Shaping a minibinder for a bacterial tautomerase family protein

The target, a tautomerase family protein from bacteria: MPLWHIYCPENAYSAEDKRALATRITDLYADVGLPRFYASIVFHELPKNSFFVGGKATNDFVRIWIDQIARATAPERRAWWLERVNTTLNPFARERGYRWEVHIDETPIDFWTIQGMKPPDPDSEAEKHWVKEDRPSAYS

The starting binder, 90 residues long: SDAAAVEDAKLRALDVLHYHEFDPSVIRLVESYDAFTFTPEAAEEVMRAGRASLDRNPSLTEDQKERILMQLRKRLNVFLAAVRRYKRNQ

A model of the two together, with the target as the first chain:
Amino acid sequence: MPLWHIYCPENAYSAEDKRALATRITDLYADVGLPRFYASIVFHELPKNSFFVGGKATNDFVRIWIDQIARATAPERRAWWLERVNTTLNPFARERGYRWEVHIDETPIDFWTIQGMKPPDPDSEAEKHWVKEDRPSAYS
Amino acid sequence: SDAAAVEDAKLRALDVLHYHEFDPSVIRLVESYDAFTFTPEAAEEVMRAGRASLDRNPSLTEDQKERILMQLRKRLNVFLAAVRRYKRNQ
């Protein structure tokens, strides 16, 4: 259910870098009790002449767009989550000397399907089952 | 480093508390610990405070509370393991 779009220059990340970052992102959600398969991460590698910042072609900028389930969350909890997202990205963005920008979109849970099914309610028995099996399955 | 691993484990425990909207007092309790003060007894105090926090949430069933507390316990056990490794290597 969280979808991470990572727009980056060609050759910004090796195959091992992508695997390591995808694992860090997945752990972020698994650690709080979500199924691991909910996290999908897409790297959009772009040639210099297809990626512009401030009107200039770039090879040192990474843009991260996250779409996740909408939450009725207090502002301080949003600030915590943004900080954790930044900390998760730091080894692959700030520490690599890239310029970078992140934003989070929210989508209501009733506008999601997984294998054509409505996602189970948070912390429900069905969600617990999906966590254990790490795959979606029919539920009632 | 071992010190970085302790901080990472602590942050992951705090992630559970923030995500599941535990009372600020439980969050502050965990924030107060470090590698020298986080003990098995401290972990049990966090679990007691955490259960009390979830019991005040009328939207949670007993099964939901149990599942959330299992996630918290898992993160606290990792935190304890990191602390033990750090102390061993001092």

The site includes an acidic D31, a largely nonpolar stretch from V32 to L34, and W80 among the basic R71, R77 and R84. Another patch runs from D123 to K132. The binder meets these target residues with helix 1, the following loop and helix 4. From here on, residues belong to the binder unless marked as the target's. Every structure and every verdict on binding comes from prediction, with nothing measured.

The first candidate combines V16→F and H20→R in helix 1. V16 rests against target V32, and H20 hydrogen-bonds to that residue's backbone. Put simply, the pair is predicted to make the binder stick far less tightly. No reliable complex emerges, so crowding by the larger side chains is only a guess. The start remains the running best.

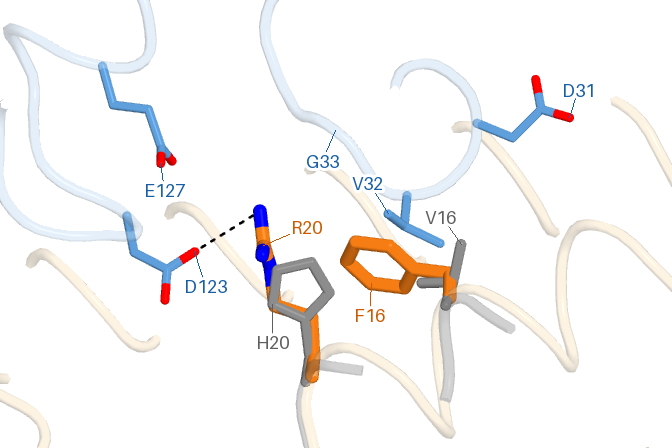
V16→F and H20→R beside target D31, V32 and G33, with old side chains gray, new ones orange and target residues blue. These views use one predicted model apiece and draw its polar contacts as dashes; the text follows the consensus of the predictions, so the two can differ.

Next come P40→E and Q71→L. P40, in helix 3, has no lasting contact with the target, while Q71, in helix 4, lies against target G33. Due to these edits, the modelled interaction is reinforced. E40 stays out of the interface and L71 still meets target G33, where leucine may better suit the nonpolar surroundings, although its effect is not isolated. Both edits enter the running best.

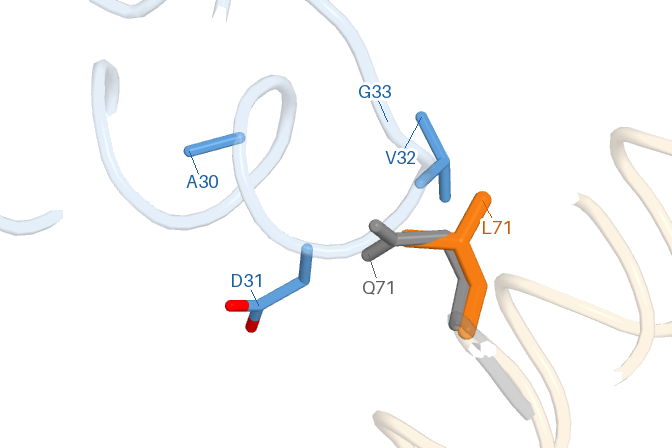
Q71→L beside target A30 to G33.

Now consider F22→Y with R67→K. The backbone of loop residue F22 hydrogen-bonds to target R77. R67, in helix 4, forms salt bridges with target D123 and E127, touches target K128 and bonds to the backbone of target G33. Under these edits, predicted affinity hardly moves. Y22 keeps the backbone bond and K67 the salt bridges, which may be enough to preserve the fit. Neither is kept.

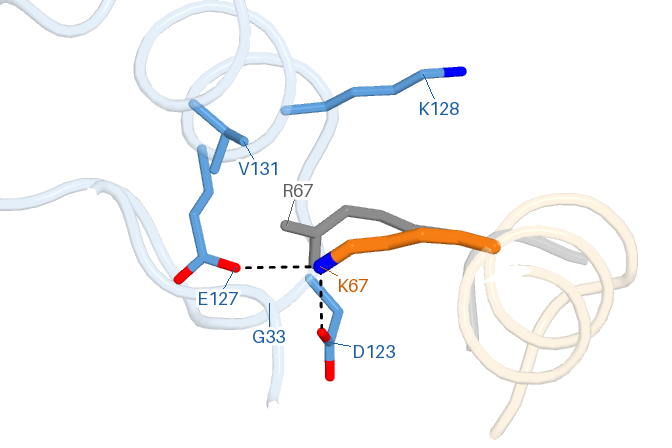
R67→K beside target G33, D123, E127 and K128.

E21→Y alters a loop residue that leans on target R77. If it is introduced, binding is expected to weaken sharply. Yet Y21 still touches target R77 and adds hydrogen bonds to target R71 and T73, so the contacts do not explain the loss. Perhaps the negative charge matters beside these arginines. E21 stays.

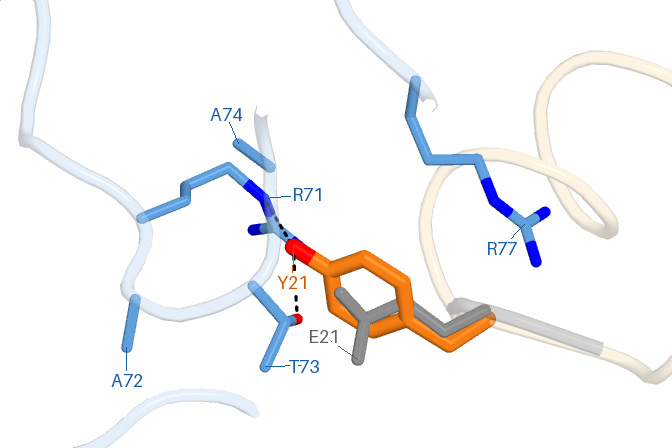
E21→Y beside target R71, T73 and R77.

Another candidate pairs L11→S with E21→M. L11, in helix 1, lies against target W80 and R84, and E21 against target R77. The edits severely compromise predicted affinity and are dropped. The binder cannot be placed with confidence, and lost nonpolar contact, lost charge or both could be responsible.

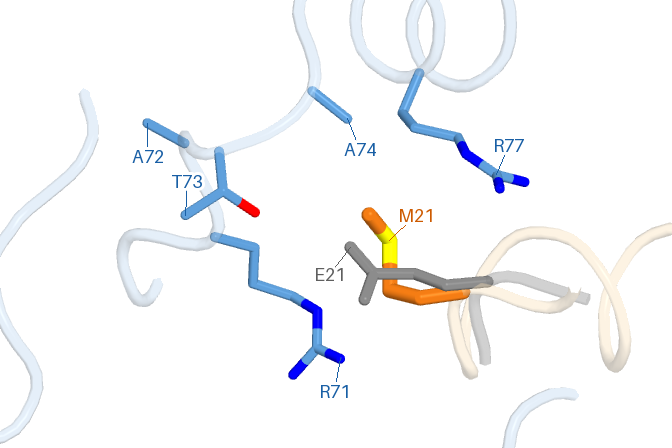
E21→M beside target R71 and R77.

H20→N replaces the histidine bonded to the backbone of target V32. This variant is predicted to leave the binder much less able to bind, and no dependable structure results. Asparagine can also form hydrogen bonds, so the particular reach or shape of histidine probably matters. H20 stays.

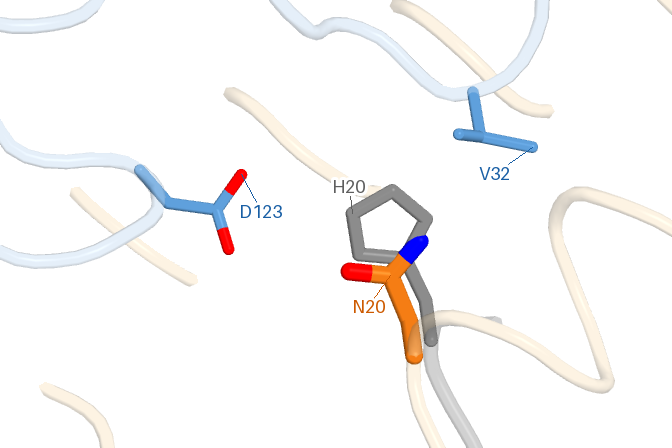
H20→N beside target V32 and D123.

V16→K changes a residue that only grazes target D31 and V32 in the running best. Put simply, the modelled binder sticks far less tightly, and V16 is retained. There is no trustworthy complex to inspect, but a long, charged side chain may fit poorly beside target V32, even with an acid nearby.

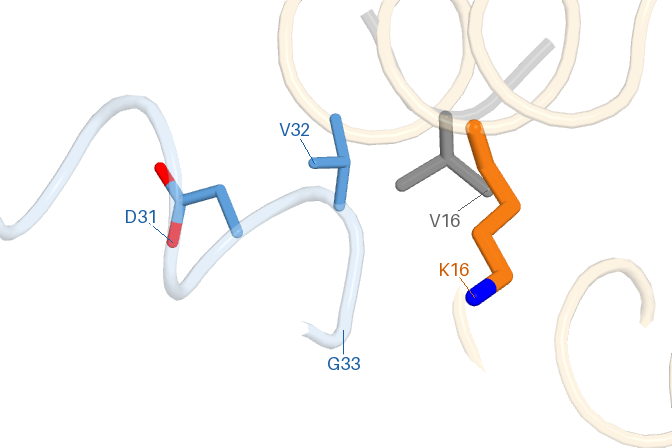
V16→K beside target D31, V32 and G33.

R12→A and R67→A come together. R12, in helix 1, forms a salt bridge with target D31, as R67 does with target D123 and E127. Due to these edits, the predicted interaction is undermined, and neither is kept. A12 merely brushes target D31, and A67 target D123 and K128. Lost charge pairing is a plausible cause, but it cannot be assigned to either position.

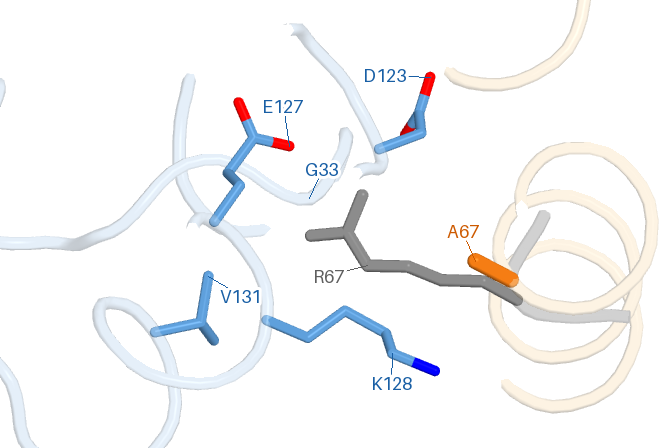
R67→A beside target D123, E127 and K128.

Now take D15→R with E21→T. D15, in helix 1, hydrogen-bonds to target W80 and forms a salt bridge with target R84, while E21 touches target R77. Under these edits, computed affinity moves steeply downward, and both are discarded. No convincing arrangement is found. Removing acids and adding a positive charge may suit this arginine-rich surface badly.

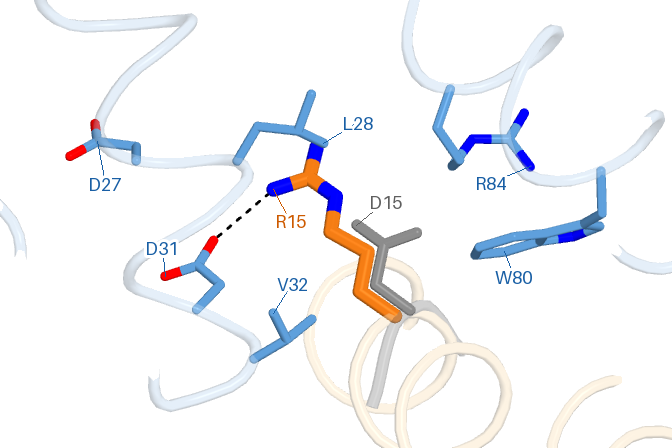
D15→R beside target D31, W80 and R84.

R67→L and R75→M both fall in helix 4, where R67 pairs with target D123 and E127, and R75 with target D31. If they are introduced, binding is expected to improve. L67 makes no persistent contact, and M75 touches target D31 without a salt bridge. These contacts do not explain the gain, but they suggest that the lost bridges are dispensable. Both edits join the running best.

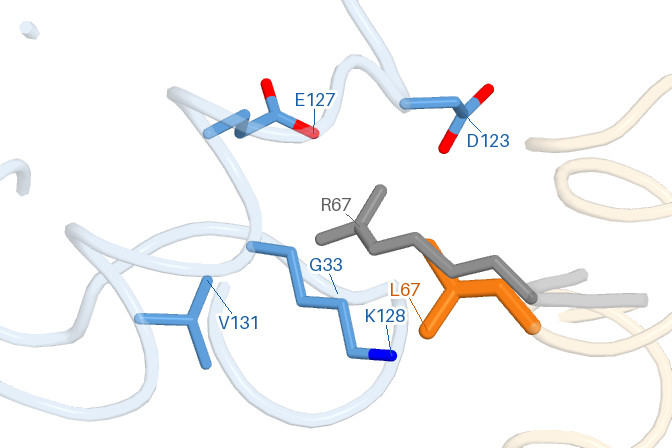
R67→L beside target D123, E127 and K128.

The next candidate carries Y19→L and L71→Y. Y19, in helix 1, sits against target V32 and R71, and L71 against target G33. The edits compromise predicted affinity and are set aside. L19 keeps target V32 but trades target R71 for target W81, while Y71 covers target V32 and G33. Losing an aromatic ring beside arginine may be costly, though the added bulk of Y71 could contribute.

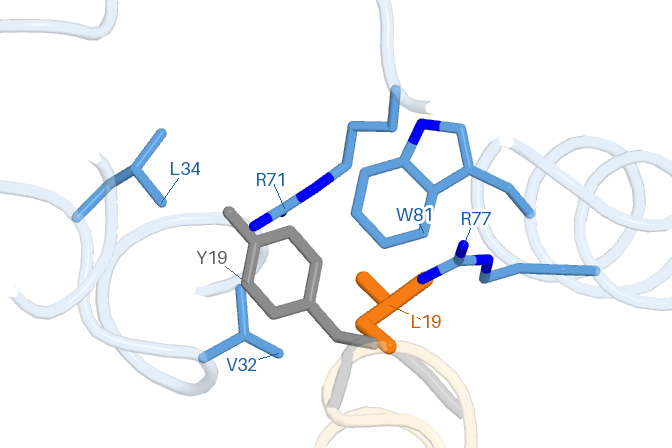
Y19→L beside target V32, R71 and W81.

L67→W changes a residue with no stable partner on the target. This variant is predicted to leave the binder better able to bind. W67 lies against target K128 and V131, and L71 now reaches target V32 too. The broad ring probably covers nonpolar surface on the valine and along the lysine chain that leucine misses. W67 enters the running best.

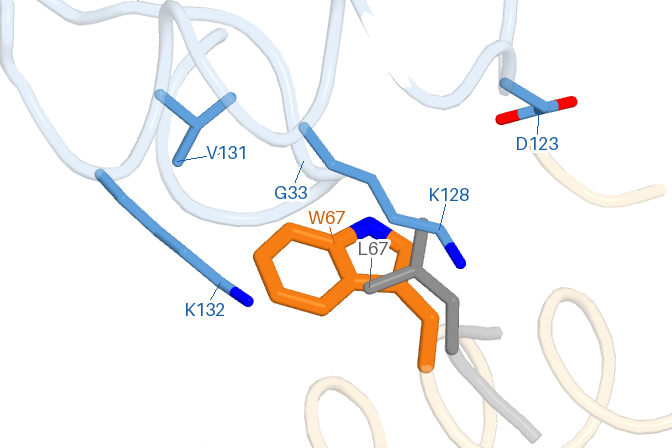
L67→W beside target K128 and V131.

Consider H20→F with Q64→N. H20 bonds to the backbone of target V32, and Q64, in helix 4, to that of target D123. Put simply, the pair makes the binder stick far less tightly in the prediction. F20 now meets target W80 and N64 skims target A74 and E76, so the binder sits differently. The lost hydrogen bonds may have helped fix its orientation. Neither edit is kept.

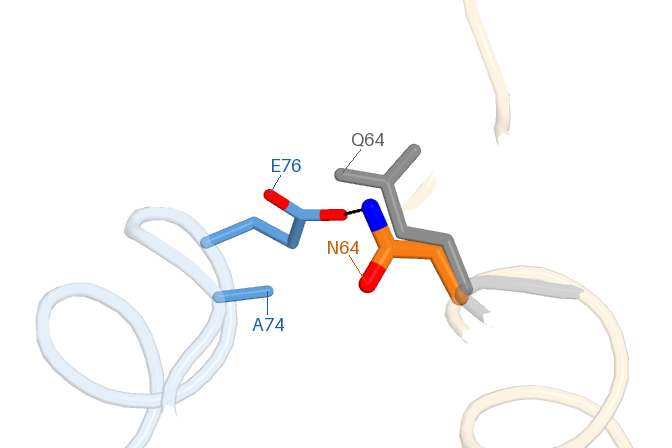
Q64→N beside target A74 and E76, with the old binder overlaid on the new pose.

D8→K is tried with E21→T. In the running best, D8 of helix 1 forms a salt bridge with target R24, and E21 with target R77. Due to these edits, the computed interaction is undermined, and both are dropped. K8 puts a positive charge near target R24, while T21 touches target R77 without pairing charges. Either change could account for the decline.

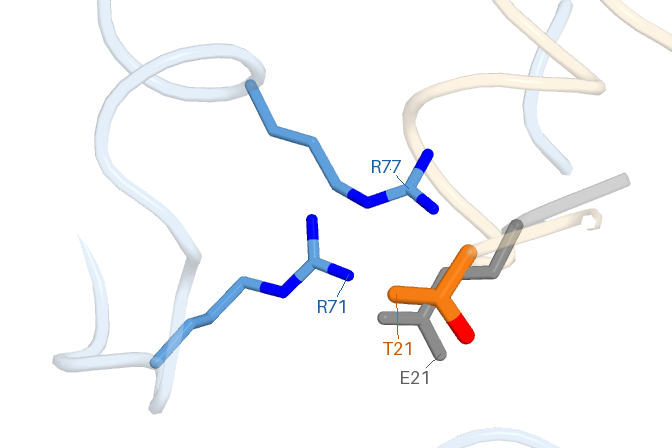
E21→T beside target R71 and R77.

Y19→A and W67→E replace the rings lying against target V32 and R71 and against target K128 and V131, respectively. Under these edits, predicted affinity falls a long way. A19 retains only target V32, and E67 only target K128. Reduced packing at one or both positions is the likely cause, and both rings stay.

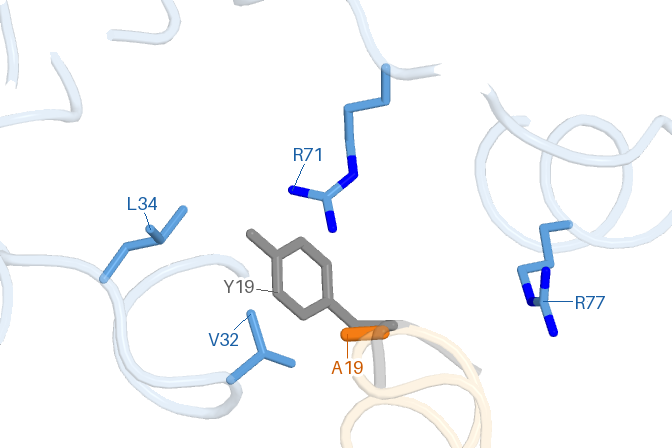
Y19→A beside target V32, L34 and R71.

D15→S comes with N89→R. D15 bonds to target W80 and R84 but sits near the like charge of target D31, while N89, in helix 4, has no regular contact. If these edits are introduced, binding is expected to stay about the same. S15 touches target W80 and hydrogen-bonds to target R84, and R89 remains uninvolved. Relief of repulsion may offset the lost salt bridge. The running best is unchanged.

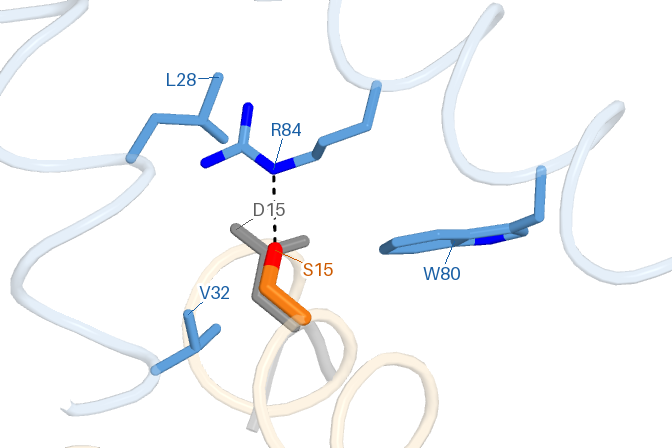
D15→S beside target W80 and R84.

The overall best carries P40→E, R67→W (by way of leucine), Q71→L and R75→M, and is predicted to bind far better than the start, with a confidently modelled interface. Its sequence is: SDAAAVEDAKLRALDVLHYHEFDPSVIRLVESYDAFTFTEEAAEEVMRAGRASLDRNPSLTEDQKEWILMLLRKMLNVFLAAVRRYKRNQ

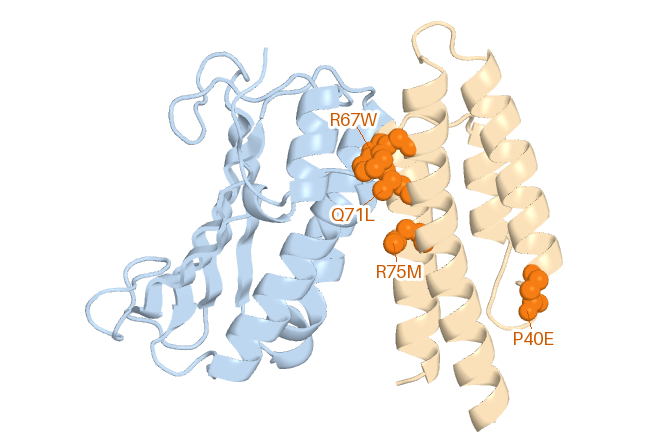
The final complex, with the target pale blue, the binder pale orange and side chains that differ from the start as orange spheres.

What does this target want? In helix 1 and its loop, the predictions favor a compact V16 and a hydrogen-bonding H20 near target V32, and an acidic E21 at target R77, each supported by a single edit. Paired edits suggest, less firmly, keeping D8 opposite target R24, R12 opposite target D31, a nonpolar L11 on target W80 and an aromatic Y19 by target V32 and R71. Position 15 appears to accept a small polar side chain, aspartate or serine.

In helix 4, the predictions favor nonpolar side chains, most clearly W67 against target K128 and V131, and probably L71 and M75, with Q64 retained for its bond to the target backbone. They disfavor lysine at position 16, asparagine at 20 and tyrosine at 21, and, on the evidence of paired edits, positive charges facing the target's arginines and the removal of the rings at 19 and 67.